# Mutating a minibinder against a TIGR03086 family metal-binding protein

The binder covered a largely helical surface on its target, a TIGR03086 family metal-binding protein from Actinomycetes. Aromatic and aliphatic side chains lay among charged ones there, bordered by loops and short strands. The binder, 70 residues long, met this surface with its second and third helices and its tail.

Target sequence: MSDTIFDLGPQTRAVARLAERVRDDQLAAATPCPDYPVRAMLGHLIGLSVAFRDAARKNLGATTDTSPNSHLPDIGPGWREQLPQVLDDLAEAWRDPAAWTGMTRAGGVDLPGRVAAAVAADELVIHGWDLARATGLPYEPDPGALEASYGFLRAAADPS

Starting binder: MTYEEFIEALEKLKKEDKSRKEKIEIVKELLRALKEMEEEGNDKVYDLFIELNSFNQPFIFEIIKIVLKK

Computed backbone of the complex, before any changes:
Amino acid sequence: MSDTIFDLGPQTRAVARLAERVRDDQLAAATPCPDYPVRAMLGHLIGLSVAFRDAARKNLGATTDTSPNSHLPDIGPGWREQLPQVLDDLAEAWRDPAAWTGMTRAGGVDLPGRVAAAVAADELVIHGWDLARATGLPYEPDPGALEASYGFLRAAADPS
Amino acid sequence: MTYEEFIEALEKLKKEDKSRKEKIEIVKELLRALKEMEEEGNDKVYDLFIELNSFNQPFIFEIIKIVLKK
Repeated sequence: MSDTIFDLGPQTRAVARLAERVRDDQLAAATPCPDYPVRAMLGHLIGLSVAFRDAARKNLGATTDTSPNSHLPDIGPGWREQLPQVLDDLAEAWRDPAAWTGMTRAGGVDLPGRVAAAVAADELVIHGWDLARATGLPYEPDPGALEASYGFLRAAADPS
Repeated sequence: MTYEEFIEALEKLKKEDKSRKEKIEIVKELLRALKEMEEEGNDKVYDLFIELNSFNQPFIFEIIKIVLKK
């Protein structure tokens, strides 16, 4: 796993730019992620942004305890304003060096801060791609976030 | 493993009626294949990684636990 601190800002902005361009008539469209139409994916992005923001701040509770597998997320009527705001909050929270040290929690799992950051990057990169494929919008993930995402998943493949 | 072989394996996995545990083991095999392809200098690794990882999202916390165990 990477010991390198990186900035989530470029990737959160990439996702925000995609989401801004999603049309209302696309919200029911399927994405490459099984069982997640566009509206569920947008709801998931809001939920994970809140959860990983709170994880960065070590503000543990319901948002960091909730498994994403328990229900299909959805958006509310204010989602277009909410999503860019929680993405900005997420990026800002991970700019604090204290977020990257010690233990935190996400999805009910205790994990080091730097691992949580890599997971947040992974979620943002993949769900940006899911949205882009579902909507036909152009998308290039931030190289730093992509590298963190791949590094995290590659560690799962190591036999030892 | 070639790009085409990887995509074929992933499409087969998406369609199979397997338990979560069985699917996770196949995902780990595909991640090992990606690592080997990267070591061989394959320039499609990130594209294939994204495809596999989108499929993984229902299992993401199981994957996290595997990483933490190491």

All structures and changes in binding described here came from computation, not experiment. Each step mutated the working design, the best one so far, and was compared with it.

## Step 1: K35->E and F55->Y

Binder K35, in helix 2, grazed target Y150, R154 and D158, while F55, in helix 3, brushed target P34. Computed binding stayed about level, and neither mutation was kept. E35 packed against target R154 but sat near the like charge of D158, so attraction and repulsion may have cancelled. Y55 made no lasting contact.

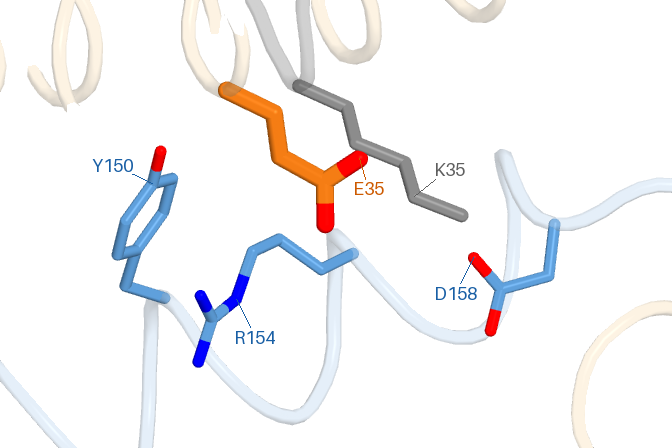
K35->E beside target Y150, R154 and D158, with the old side chain gray, the new one orange and target residues blue. Each close-up shows one of several predicted models, with close polar atoms joined by dashes; the description keeps to bonds found in a majority of the models.

## Step 2: E51->Y and K70->N

Binder E51, in helix 3, packed on target W129 and formed a salt bridge with R133. The terminal K70 lay against target A155, A156, D158 and S160, hydrogen bonding to the D158 backbone. With both replaced, computed binding went down, and the pair was dropped. The binder could not be placed reliably. Tyrosine gave up a charge and asparagine both charge and reach, and either loss could have mattered.

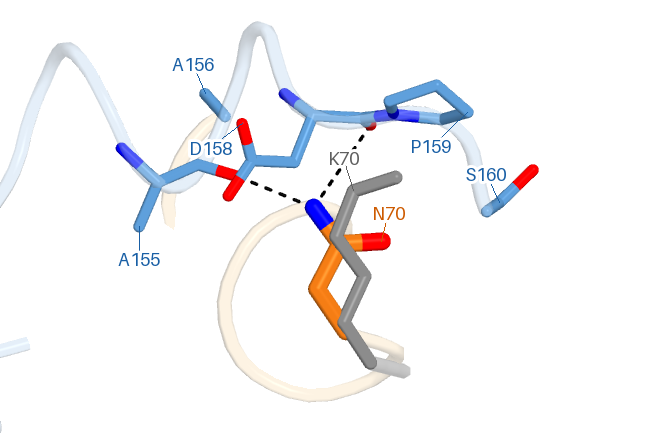
K70->N near target A155, A156 and D158.

## Step 3: R32->Q and I64->F

In binder helix 2, R32 touched target A157 and hydrogen bonded to its backbone. In helix 3, I64 packed on target V119 and F152. These mutations lowered computed binding and were discarded. No dependable complex emerged, leaving it open whether the shorter glutamine or the bulkier phenylalanine was responsible.

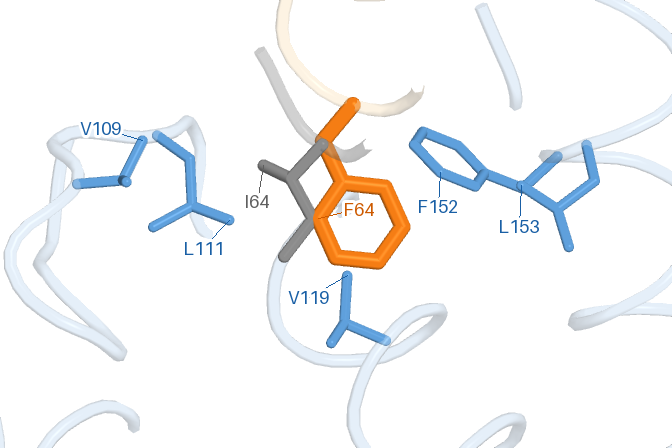
I64->F among target V109, L111, V119, F152 and L153.

## Step 4: L31->K and Q57->N

Binder L31, in helix 2, rested on target L153 and A157. Q57, in helix 3, packed on target I126 and H127 and hydrogen bonded to the histidine. Computed binding fell, so the working design stood. The binder's position became uncertain. A charge beside nonpolar side chains could have been costly, but its effect could not be separated from that of shortening Q57.

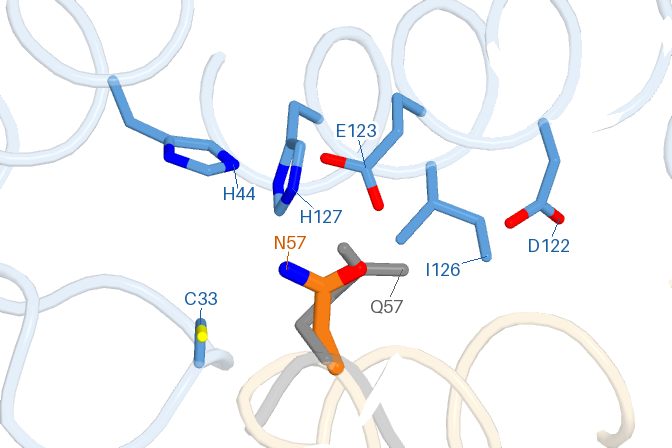
Q57->N near target I126 and H127.

## Step 5: F61->L and E62->K

Binder F61, in helix 3, lay against target P68, A106 and G107, whereas its neighbor E62 had no persistent contact. The result was a drop in computed binding, and both mutations were set aside. The complex was too uncertain to inspect. Leucine may have covered this patch less well than a flat ring, although the charge reversal could also have contributed.

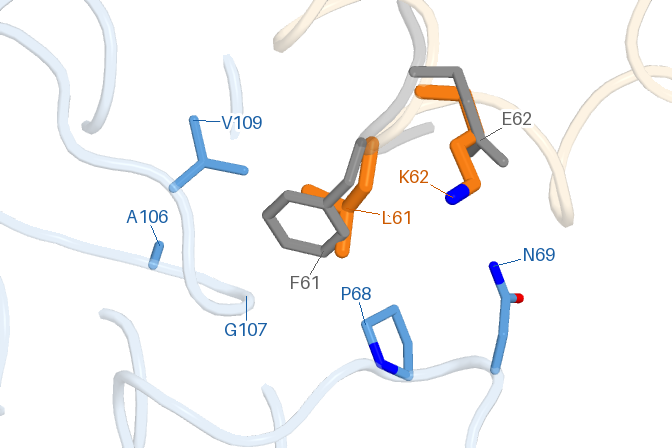
F61->L and E62->K near target P68, A106 and G107.

## Step 6: I60->V and L68->E

In binder helix 3, I60 touched target F152, and L68 packed on target L111 and V115. Computed binding declined, and the pair was not retained. No trustworthy arrangement was found. Putting a carboxylate against nonpolar residues usually costs favorable interactions with water, a plausible cause here, though valine also offered less packing surface.

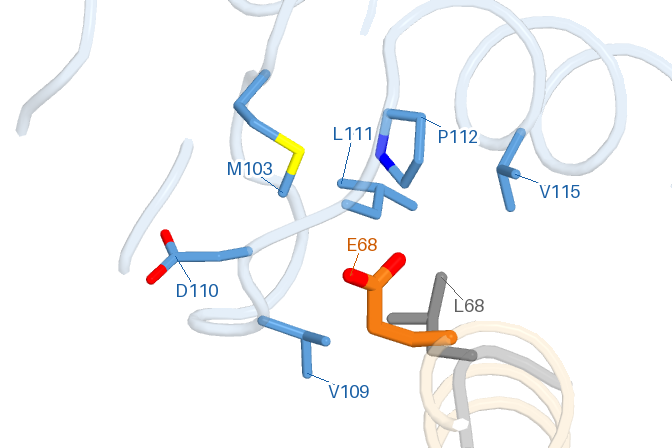
L68->E beside target L111 and V115.

## Step 7: N53->F and Q57->N

Binder N53, in helix 3, hydrogen bonded to target D122 and packed on I126 and L153. One turn along, Q57 touched target I126 and hydrogen bonded to H127. This time computed binding went up, and both mutations entered the working design.

F53 gave up the hydrogen bond but still packed on target I126 and L153, nonpolar partners that probably suited a ring. N57 kept the bond to target H127. Elsewhere, binder I50 gained target V125, F55 settled on target P34, I60 shifted from target F152 to L153, and L31 lost its packing. Neither mutation could be credited alone, but asparagine at 57 was evidently tolerated, pointing suspicion for step 4 toward L31->K.

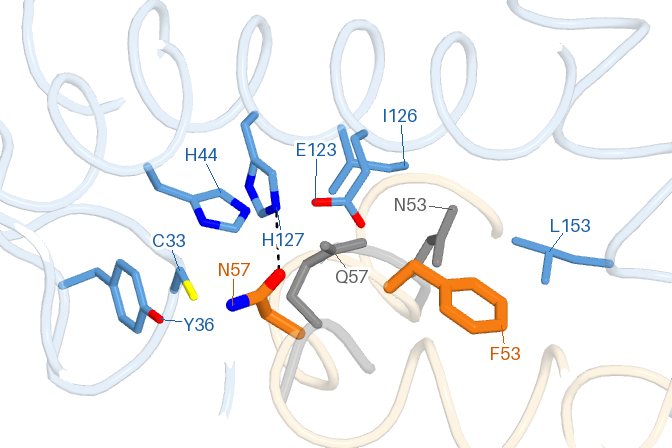
N53->F and Q57->N near target I126, H127 and L153.

## Step 8: P58->E

Binder P58, within helix 3, hydrogen bonded through its backbone to target N69. Glutamate raised computed binding and was carried forward. The backbone bond survived, binder F55 moved from target P34 to P32, and L68 packed on target L111. No new side-chain contact at 58 explained the gain. Proline lacks the amide hydrogen that a helix uses, so replacing it may have steadied helix 3.

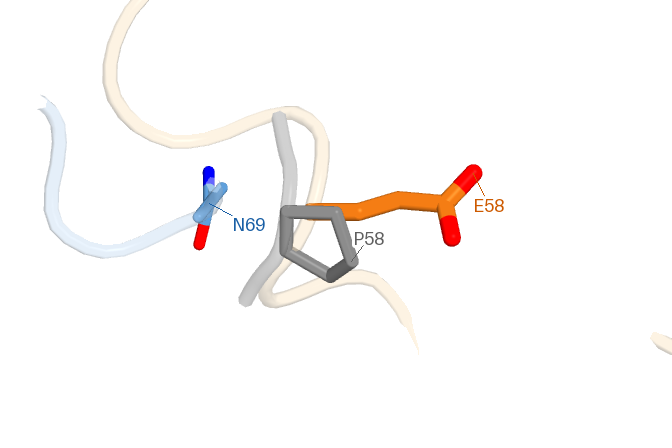
P58->E beside target N69.

## Step 9: L34->W and I64->F

Binder L34, in helix 2, packed on target Y150, and I64 still met target V119 and F152. Computed binding dropped sharply, and the working design was unchanged. The binder had no convincing placement. Both mutations added bulk, so crowding was a reasonable guess. Phenylalanine at 64 had now accompanied two declines, though never by itself.

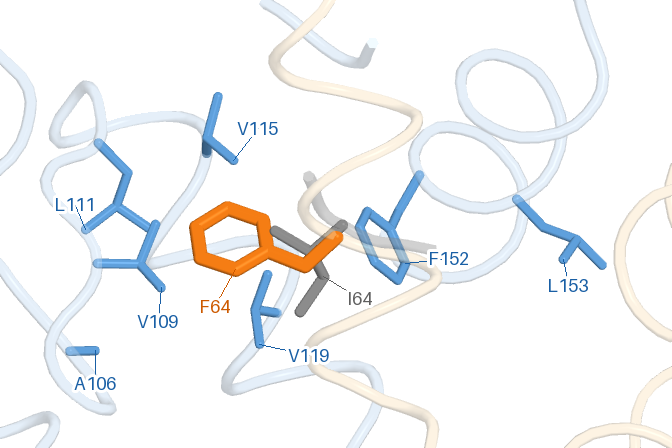
I64->F near target V119 and F152.

## Step 10: K35->R and I63->L

In the working design, K35 formed a salt bridge with target D158, while I63, in helix 3, only skimmed target L153 and A156. Despite the similar chemistry of the replacements, computed binding went down, and neither was adopted.

R35 lost the salt bridge and merely grazed target Y150, while L63 packed on target A156. Binder L68 gained target P112, but F49, N57 and K70 lost target L146, C33 and A155, respectively. These scattered changes suggested a small shift in how the binder sat.

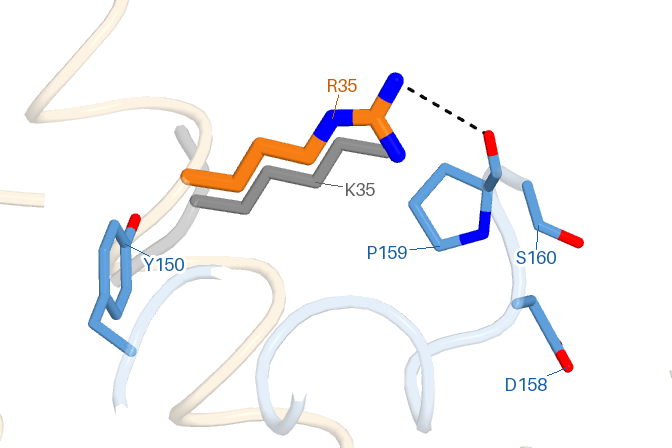
K35->R near target Y150 and D158.

## Step 11: F61->Y and K70->A

Binder F61 now touched target P68, A106, G107 and V109. K70 packed on target A155, A156 and D158 and bonded to the D158 backbone. A large fall in computed binding followed, and the pair was rejected.

Y61 retained only target P68 and G107, and A70 made no stable contact. Binder I63 gained target L153, but I60 lost it, F55 left target P32, and E58 lost its bond to target N69. The tyrosine hydroxyl may have fitted poorly in a mostly nonpolar site, and alanine probably left the tail unanchored.

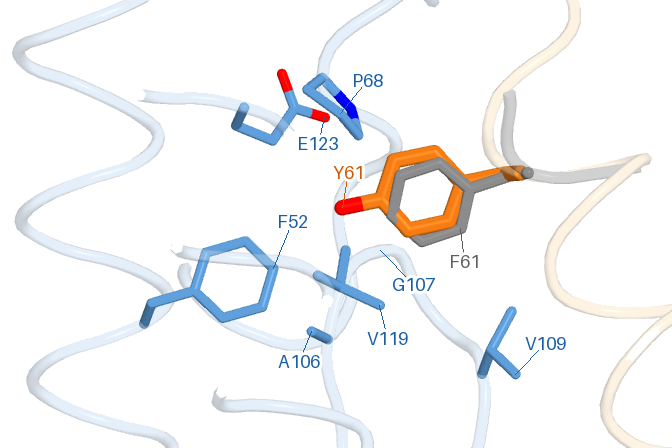
F61->Y among target P68, A106, G107 and V109.

## Step 12: F61->W and I64->V

Binder F61 lay on target P68, A106, G107 and V109, with I64 a turn away on target V119 and F152. Computed binding rose, and the working design took both mutations.

W61 kept those partners and also reached target F52, L111 and V119, while V64 preserved the isoleucine's contacts. Binder I63 gained target L153, and F55 returned to target P34. The broad indole ring probably filled the pocket better, perhaps with the smaller valine making room, but the two were not tested separately.

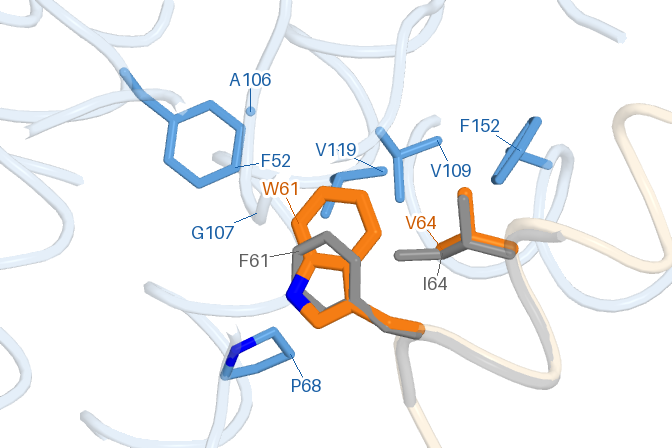
F61->W and I64->V among target F52, P68, V109, V119 and F152.

## Step 13: F53->M and V67->L

Binder F53 packed on target I126 and L153, and V67, near the end of helix 3, on target F152, A155 and A156. The exchange brought computed binding down and was not kept.

Both new residues retained their partners. Binder L31 regained target A157, and K70 added bonds to the target's A155 and A156 backbone. However, binder I60 lost target L153, W61 lost target L111, and V64 lost target V119. The longer leucine or the flexible methionine may have loosened the packing along helix 3.

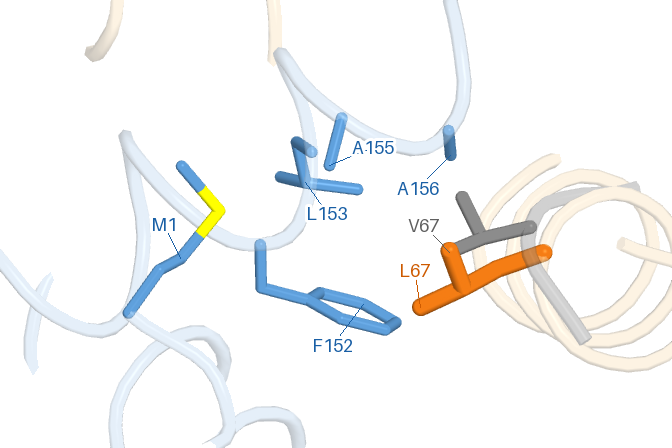
V67->L against target F152, A155 and A156.

## Step 14: L31->K

By now binder L31 only lightly touched target L153, R154, A156 and A157. Lysine alone sent computed binding steeply down, so leucine stayed. No credible complex was obtained, and such faint contacts did not explain so large an effect. Leucine may have supported the binder's own fold, or lysine may have brought an unwelcome charge near the target helix.

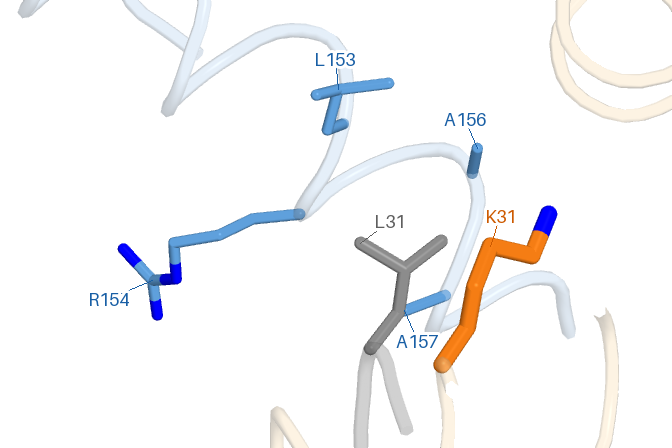
L31->K near target L153, R154, A156 and A157.

## Step 15: K18->Y and F49->M

Binder K18 sat in a loop without lasting target contact. F49, in helix 3, packed on target L146, S149, Y150 and L153. Computed binding fell substantially, and both mutations were abandoned.

Y18 also stayed off the target. M49 lost target L146, binder I50 lost target I126 and L146, and binder L34 lost target Y150. The phenyl ring had probably organized this nonpolar cluster, although an indirect effect of Y18 could not be excluded.

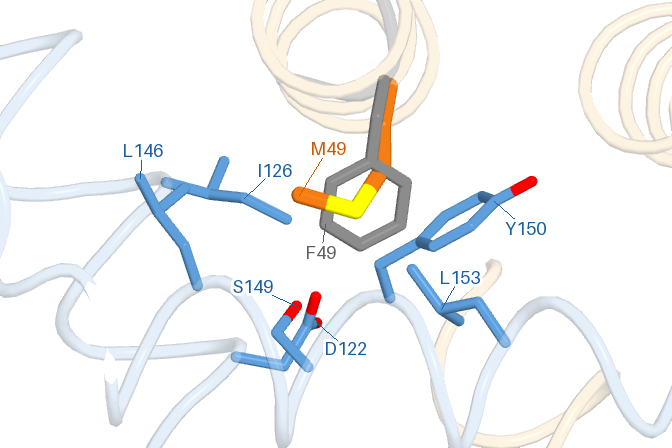
F49->M among target L146, S149, Y150 and L153.

## Step 16: V67->T

Binder V67 packed on target F152, A155 and A156. With threonine, computed binding went far down, and valine was retained. T67 hydrogen bonded to the target's A156 backbone but lost the packing. Binder K70 also lost its packing on target A155 and D158, and I50 lost target I126. Threonine resembles valine in shape, so the hydroxyl replacing a methyl group was the likely problem.

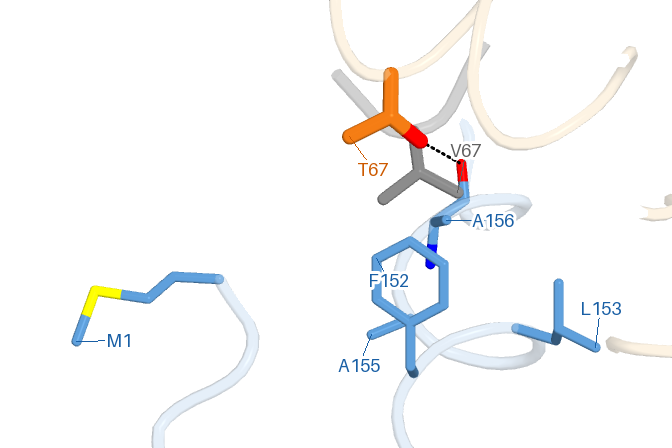
V67->T beside target F152, A155 and A156.

## The resulting design

The best design came from step 12 and carried N53->F, Q57->N, P58->E, F61->W and I64->V. Its computed binding was far above that of the starting binder, and its interface was predicted with confidence.

Final binder: MTYEEFIEALEKLKKEDKSRKEKIEIVKELLRALKEMEEEGNDKVYDLFIELFSFNNEFIWEIVKIVLKK

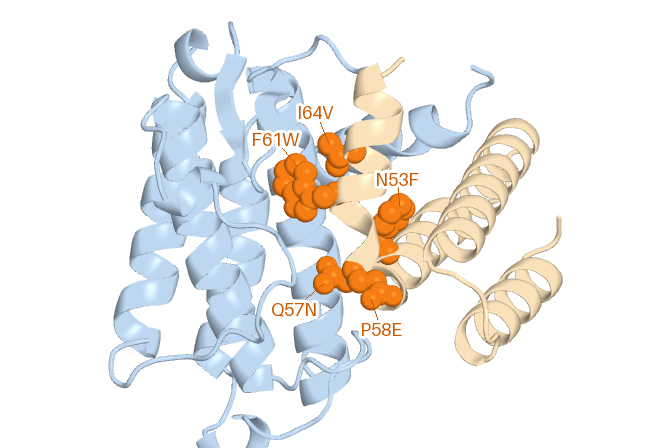
The whole final complex, with the target pale blue, the binder pale orange and side chains that differ from the start as orange spheres.

## What the target wanted from a binder

The predictions favored a nonpolar face along binder helix 3. Aromatic F49 and F53, with I50, covered the target patch around I126, L146, Y150 and L153. W61 occupied the pocket lined by target F52, P68, V109 and V119. Compact V64 and V67 sat against target F152, and L68 covered target L111 and V115.

Polar contacts surrounded this face. Binder N57 hydrogen bonded to target H127 and N69, and S54 to target D130. Binder K35 and E38 paired with target D158 and R154, respectively, and the long K70 reached the target's D158 backbone. Of these, S54 and E38 were never varied.

The clearest advice from the predictions came from single mutations: prefer glutamate to proline at binder position 58, avoid lysine at 31, and keep 67 nonpolar. Paired mutations argued more tentatively against added bulk at 34 and 64, methionine at 49 and 53, leucine or tyrosine at 61, a charge at 68, and a shorter side chain at 70.